# A helical minibinder against a clostridial DUF192 protein

The starting design was a 72-residue minibinder whose three helices all touched the target, a DUF192 domain-containing protein from Clostridia.

Target sequence: MKVTNLANGKTVAEKVSVAKSFLKRAKGLLFSPPLKENRGLWIEPCNAVHTFFMSYDIDVIFLSENCEVLHIIESMKPWKISKIVPESKAVLELPAGTAKRIPINIGDRFRLLSEDEQTN

Starting binder sequence: SYLLMAMLFQIVLVAGGKDTPVGREARKVSDESDSLSKEEKEERFKNFVDEHGDLILEIAARAYLKDLAENQ

Structure prediction before any mutation:
Amino acid sequence: MKVTNLANGKTVAEKVSVAKSFLKRAKGLLFSPPLKENRGLWIEPCNAVHTFFMSYDIDVIFLSENCEVLHIIESMKPWKISKIVPESKAVLELPAGTAKRIPINIGDRFRLLSEDEQTN
Amino acid sequence: SYLLMAMLFQIVLVAGGKDTPVGREARKVSDESDSLSKEEKEERFKNFVDEHGDLILEIAARAYLKDLAENQ
């Protein structure tokens, strides 16, 4: 899945994995190597995350049902718990520093290109 | 097994929608984590699981059954 920021037309991530099943949502990035550039993890439904047992920082983007950015945690450290973001329907986890580099701001809207992307 | 409980805790955070007793204890670990060694963090998590494990399992089990009903 590809994610773009409609506020500036820039690509947020080229290849985002999607976690919608119970086990994938529970697992998150736990036991995974650090996210490479242009990669991410989309977790849905989700309105809060933790980084217990992780070994690297991530950027965490909280999104409404309309893919509008509600809250951003830049460089969330291991062993942290986010606040609950009541209106968040999904979370996008990205390499640390991505939100500054694109940039991503609260109120931006994302466009998602479906999982059947052209790689085949 | 405490790694499994960390995975289930992710589900618990979302399933609560609001603050829970188990969420409040975990936030204390989060708030203090910068001043703790890796071993101290793991011990704090183990104690949290020992105190709140039944609640974590109950909430996670309910969420799992709801997920099964929606994905059949």

Binder helix 1 lay against the target helix bearing F22, R25 and A26, and along the target loop from C46 to F53. Helix 2 followed a second target loop, around W79, K80 and I81. Helix 3 met target F52, F53 and W79 near one end, and F22 and R25 near the other. All structures and outcomes here are computed predictions, untested by experiment.

At each step, a script made substitutions in the parent, the best design up to that point. Substitutions always refer to the binder.

## The H50 and W79 loops

The first step was F9D+S30L+S33Y+F45L. Binder F9 had rested on target H50 and I81, and F45 on target F52, F53 and W79, while the serines hydrogen-bonded to the W79 loop. Predicted binding was much weaker, and the variant could not be placed reliably on the target. Loss of aromatic packing and crowding at the serine positions are both plausible causes.

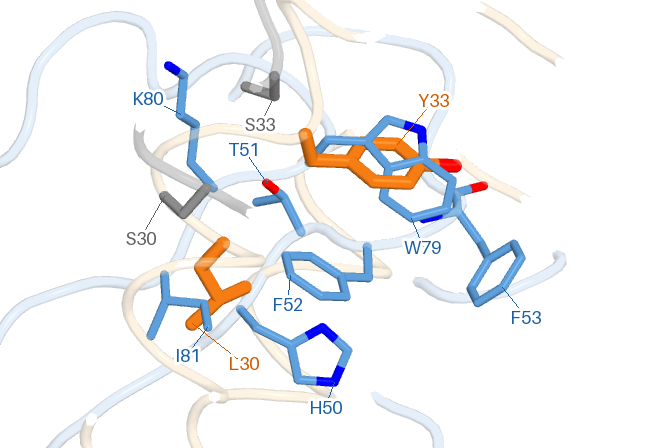
S30L+S33Y laid onto the parent's pose near target H50, F52, F53 and W79 to I81, with old side chains gray, new ones orange and target residues blue. Dashes in these pictures mark polar contacts in a single prediction; some don't hold up in repeat predictions, and the text doesn't count them.

In V14N+K41R, the valine had touched target C46 and the lysine target W79. The pair was predicted to be advantageous, and the variant became the parent. N14 kept the C46 contact and added hydrogen bonds to the backbone of target N47 and A48, while R41 stayed against W79. An amide can satisfy exposed backbone groups as valine cannot, which may explain the gain, although neither substitution was tried alone.

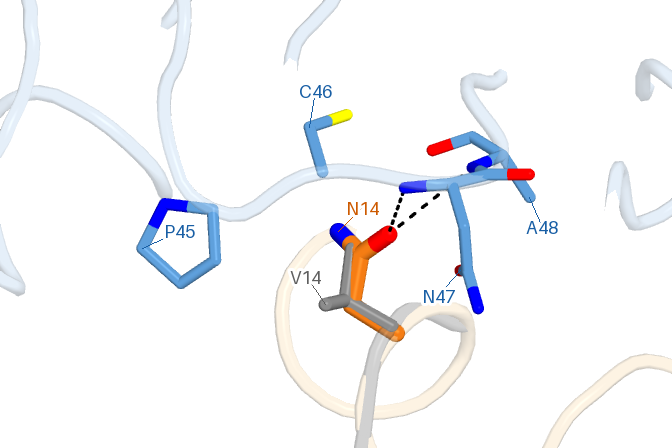
V14N beside target P45, C46, N47 and A48.

Q10A shortened a glutamine that lay against target A26 and H50 and hydrogen-bonded to the backbone of A48 and H50. The variant ranked far lower. Alanine only grazed target A26 and H50, and the backbone hydrogen bond from binder A6 to H50 also disappeared. The glutamine probably fastened helix 1 to this loop.

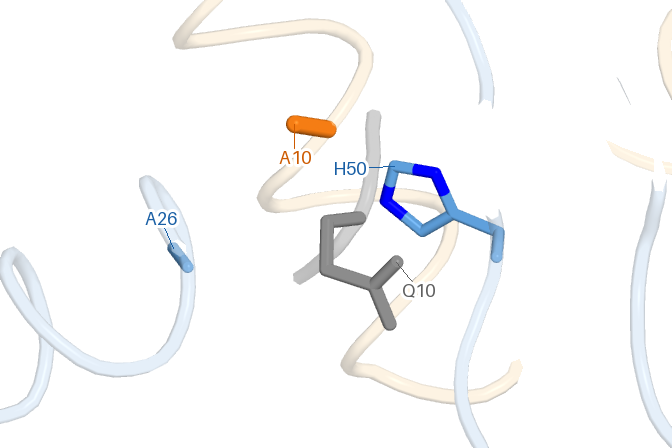
Q10A with target A26 and H50, the old binder laid onto the new pose.

Next came L13P+F45P, replacing a leucine in contact with target V49, H50 and I81 and the phenylalanine set among target F52, F53 and W79. The combination was predicted to be severely damaging, and no dependable binding arrangement emerged. Proline lacks the backbone NH needed within a helix, so the substitutions may have distorted helices 1 and 3 as well as removing packing.

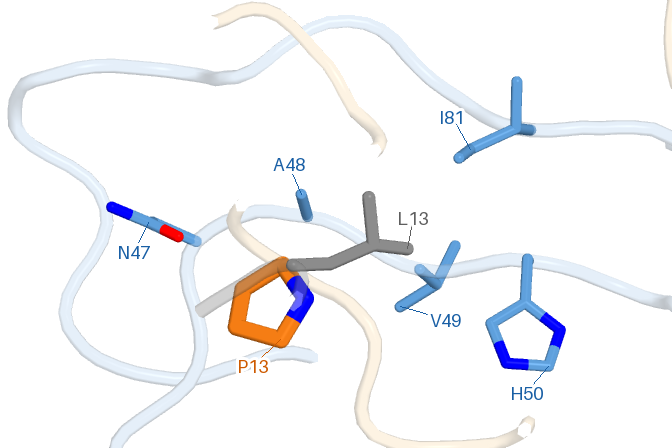
L13P near target N47 to H50 and I81.

Q10D returned to the glutamine bonded to the backbone of target A48 and H50. Predicted binding was far weaker. Aspartate still touched H50 but made none of those bonds. It is shorter than glutamine and, when charged, cannot donate a hydrogen bond. Together with the alanine result, this suggested that the site needs both the reach and the amide of glutamine.

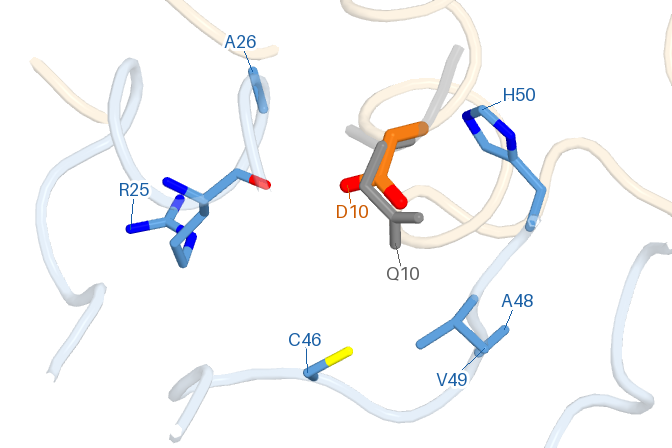
Q10D among target R25, A26, C46 and A48 to H50.

## The F22 helix and the I84 edge

I11Q+K18F+T20S+V29I spanned several regions. Binder I11 had contacted target F22, R25 and A26, K18 had touched target I84, and V29 target F52, while T20 had no lasting partner. The set was predicted to be tolerated, with no clear gain, and was not kept. Q11 lost R25 but hydrogen-bonded to the F22 backbone, and F18 and I29 retained their predecessors' partners. The individual effects may have been small or may have cancelled.

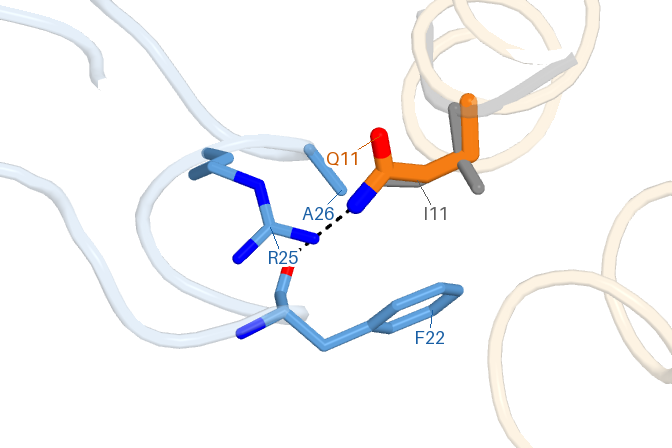
I11Q against target F22, R25 and A26.

K18Y changed only the binder loop lysine that leaned on target I84. It was predicted to strengthen binding and was carried forward. The tyrosine covered target K83 as well as I84, and elsewhere binder F9 regained a contact with target I81. The broad ring probably gave this edge of the site more surface to rest against than a flexible lysine had.

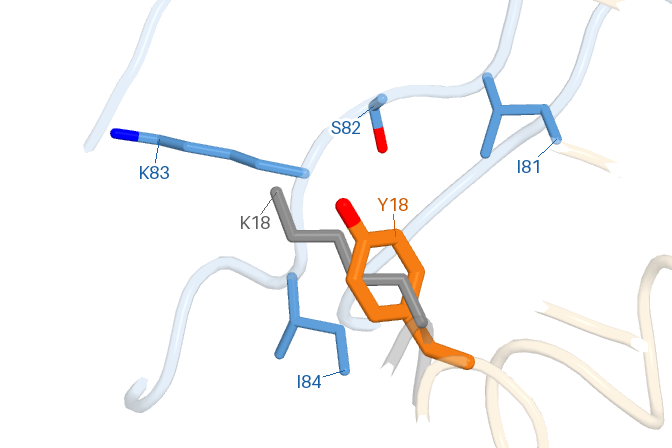
K18Y alongside target I81, S82, K83 and I84.

The following step was M7E+Q10L+I11Y+S33D. The methionine had touched target A26, K27 and F31, and the isoleucine the F22 helix. The glutamine and serine had bonded to the backbones of the H50 and W79 loops, respectively. This variant ranked far below the parent, and its position on the target was uncertain. Losing the Q10 amide might have sufficed, but the new charges and the bulky tyrosine could also have contributed.

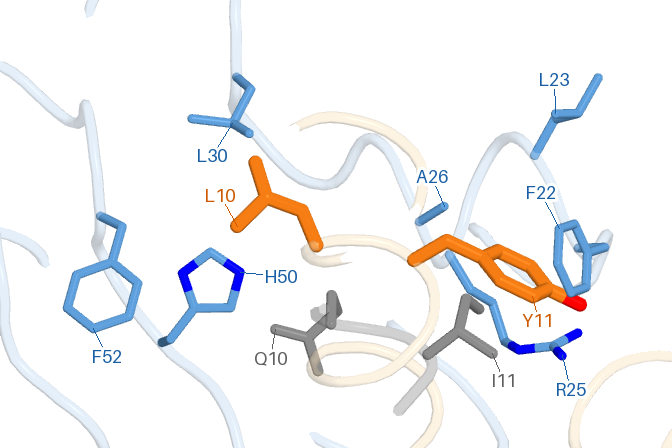
Q10L+I11Y laid onto the parent's pose, near target F22, R25, A26, L30 and H50.

In T20S+A26G+V29I+D67Y, binder T20 had made no persistent contact, binder A26 and V29 had touched target F52, and D67 had formed a salt bridge with target R25. Predicted binding was stronger, and all four substitutions entered the parent. Y67 lay on target S21 and F22, I29 reached target W79 as well as F52, and G26 only brushed F52 and I81. Binder Y18 also gained contacts with target A48 and S82, including a hydrogen bond to the S82 backbone. Wider packing may have outweighed the lost salt bridge, but no single substitution can take the credit.

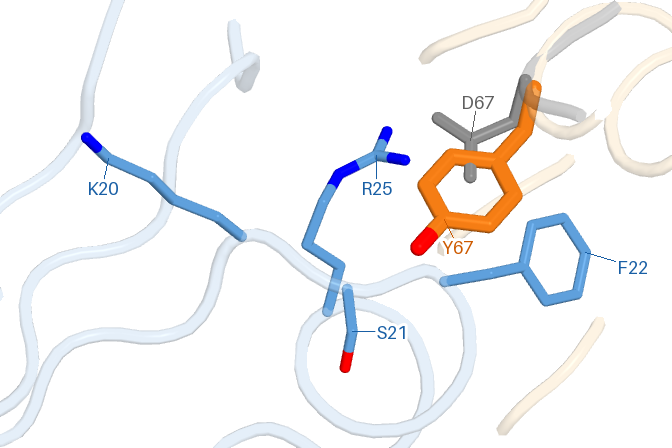
D67Y near target K20, S21, F22 and R25.

## Binder helices 2 and 3

R27L replaced an arginine that rested against target I81. The variant ranked lower. Leucine still touched I81, while binder Y18 gained that residue and lost its packing against target S82 and K83. The arginine may have helped position the neighbouring binder loop, since the direct contact alone did not explain the result.

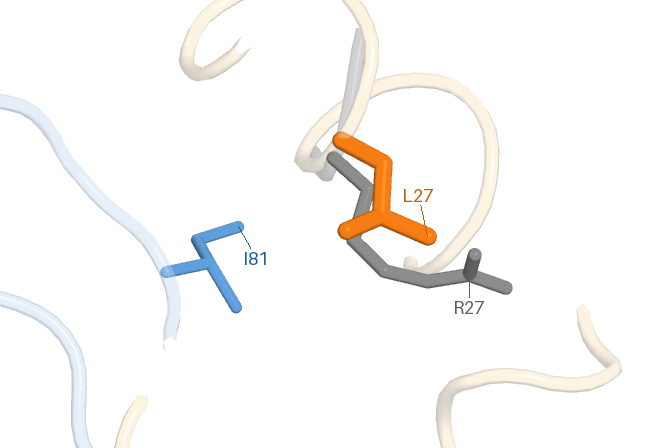
R27L next to target I81.

I29Y+D34Q+E42W+Y67W altered the isoleucine on target F52 and W79, the aspartate paired with target K80, the glutamate on target F53 and W79, and the tyrosine on target S21 and F22. The set was predicted to weaken binding greatly and gave no trustworthy model of the complex. Larger rings may have crowded W79, and neutral glutamine could not preserve the salt bridge.

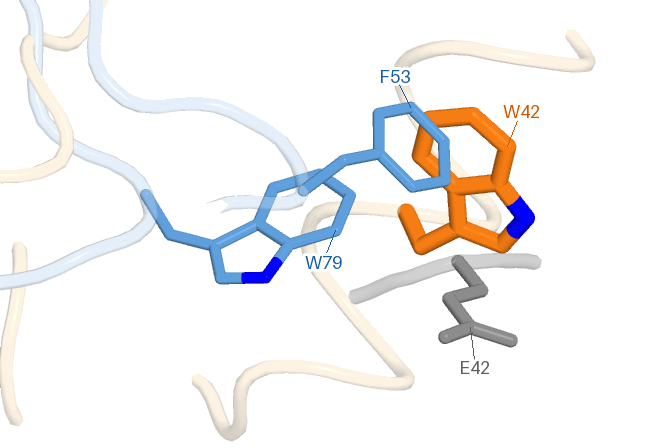
E42W laid onto the parent's pose beside target F53 and W79.

D19R+R27L combined a change at a loop aspartate, which had no regular target partner, with the same replacement of the arginine on target I81. Predicted binding was weaker. R19 found no stable contact, L27 stayed on I81, and binder Y18 again lost its packing against target S82. The resemblance to R27L alone suggested that the leucine was responsible and that an arginine at position 19 did not compensate.

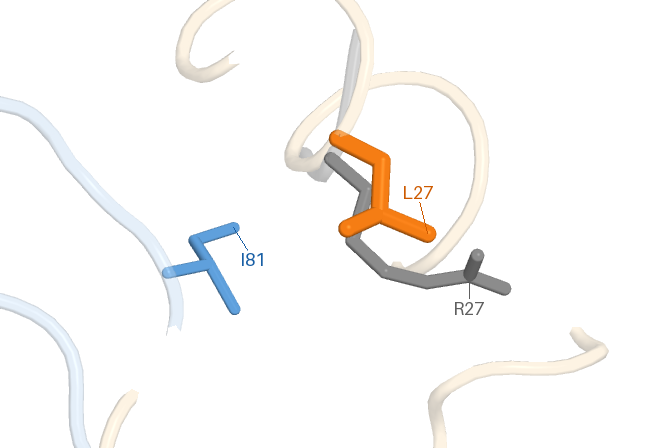
R27L, from D19R+R27L, with target I81.

L65A trimmed a helix 3 leucine that had no sustained contact with the target. The ranking was essentially unchanged, and the parent was retained. Alanine likewise stayed out of the interface, consistent with a position that contributes little to recognition.

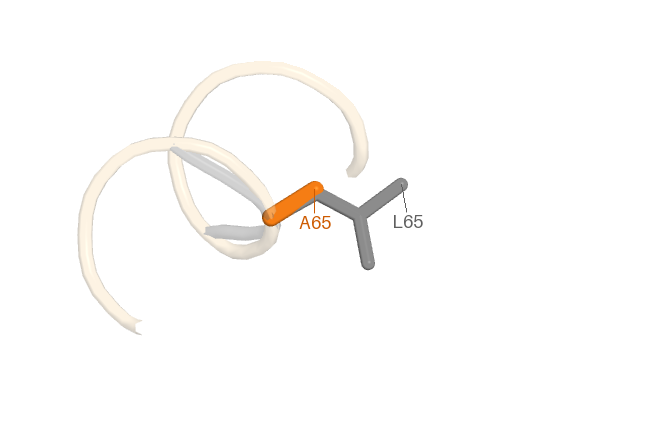
L65A, with no target residue close enough to be drawn.

S33Y, now on its own, replaced a serine that touched target W79 and hydrogen-bonded to its backbone and to K80. It was predicted to be highly damaging. Tyrosine spread across target K77, P78, W79 and K80 but lost the hydrogen bonds. Binder I29 also parted from target W79, and E42 from target F53. A small hydroxyl side chain apparently allowed a close approach that wider contact could not replace.

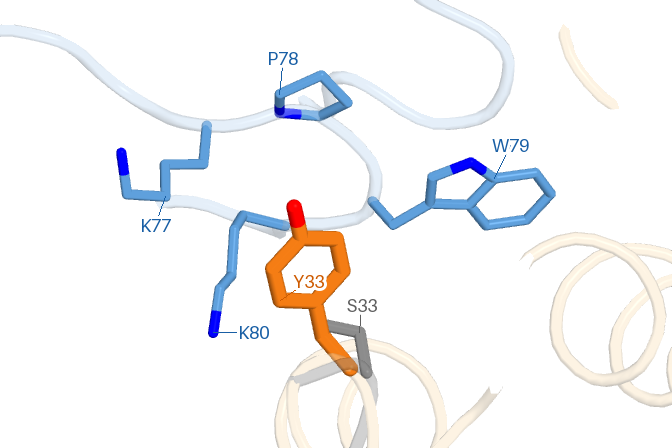
S33Y against target K77, P78, W79 and K80.

## The F52 patch and its surroundings

F9W+F45Y enlarged two binder rings, the first in contact with target H50, F52 and I81, the second with target F52, F53 and W79. The design ranked much lower. Both new rings kept the same partners, and binder I29 lost target W79, a small change for so large a fall. Extra bulk or buried polar groups may have suited the patch poorly, but the contacts left the cause open.

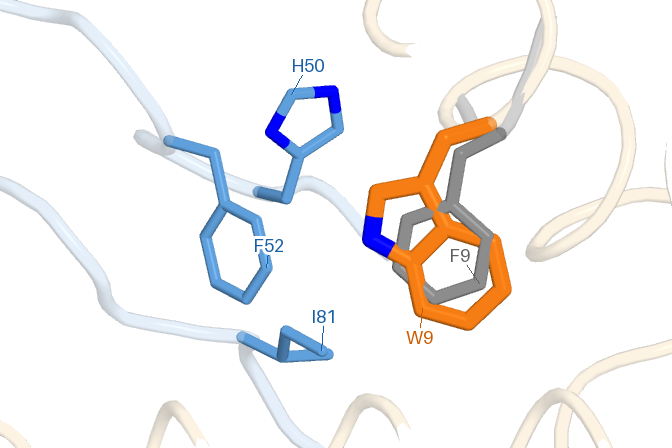
F9W among target H50, F52 and I81.

In N14E+R27A+I29V+Y67D, the asparagine had hydrogen-bonded to target N47 and A48. The arginine had touched target I81, the isoleucine F52 and W79, and the tyrosine S21 and F22. Predicted binding fell sharply. E14 formed a salt bridge with target R25 but gave up the loop hydrogen bonds, and the three smaller residues made little or no contact. The new charge pair seemingly could not offset the combined losses.

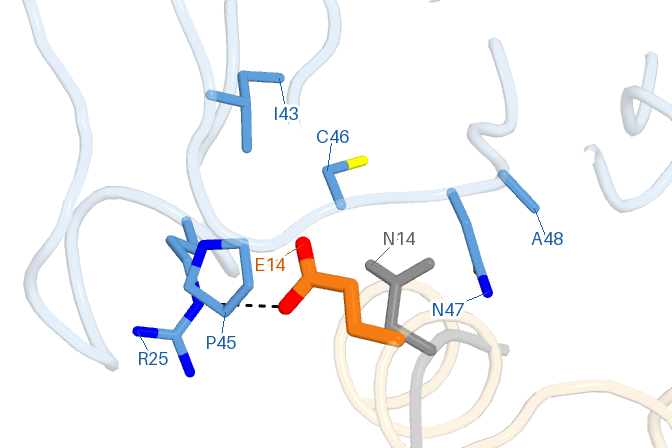
N14E with target R25, I43 and P45 to A48.

G23V added a side chain at a helix 2 position with no consistent target contact. It was predicted to be tolerated, ranking about level with the parent, and was not adopted. Valine did not engage the target either. Contacts shifted nearby, with binder L13 trading target H50 for A48 and V49, apparently to little net effect.

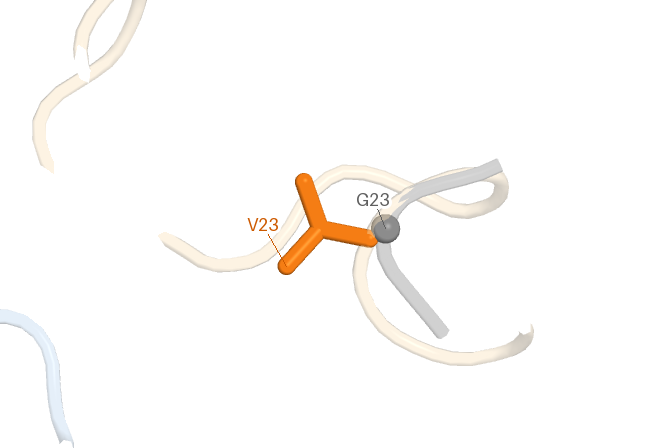
G23V, with no target residue near enough to show.

## The interface as a whole

The best design carried V14N+K18Y+T20S+A26G+V29I+K41R+D67Y. It ranked far higher than the starting design, and its interface was predicted with confidence.

Final binder sequence: SYLLMAMLFQIVLNAGGYDSPVGREGRKISDESDSLSKEEREERFKNFVDEHGDLILEIAARAYLKYLAENQ

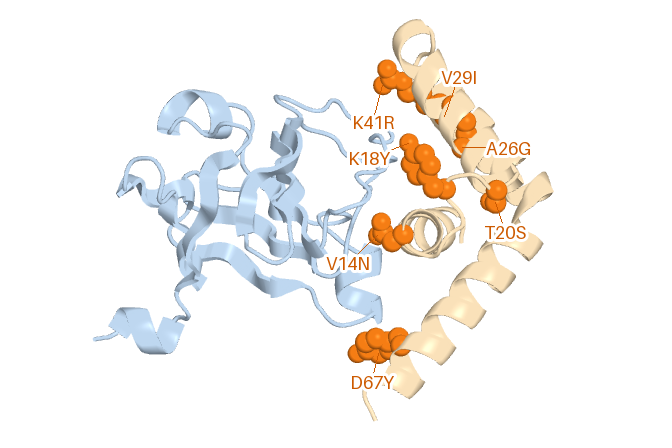
The final complex, with the target pale blue, the binder pale orange and side chains that differ from the start as orange spheres.

The predictions favored a binder that hydrogen-bonds to the backbone of both target loops. That meant glutamine at position 10 for the H50 loop and a small serine at 33 for the W79 loop, each supported by single substitutions. Asparagine at 14 and serine at 30 made similar bonds, though they were changed only in combinations.

Around these polar anchors, the models favored tyrosine at binder position 18, against target S82 to I84, and arginine over leucine at 27. Less direct evidence supported phenylalanines at 9 and 45, leucine at 13 and isoleucine at 29 over the surface formed by target H50, F52, F53, W79 and I81, along with tyrosine at 67 against target F22.

The predictions argued against shortening binder Q10 or placing a large ring at 33. They also disfavored combinations that put prolines in the helices or enlarged the residues facing target F52 and W79. On this surface, a side chain of fitting size and hydrogen-bonding ability appeared to matter more than one that simply touched more of the target.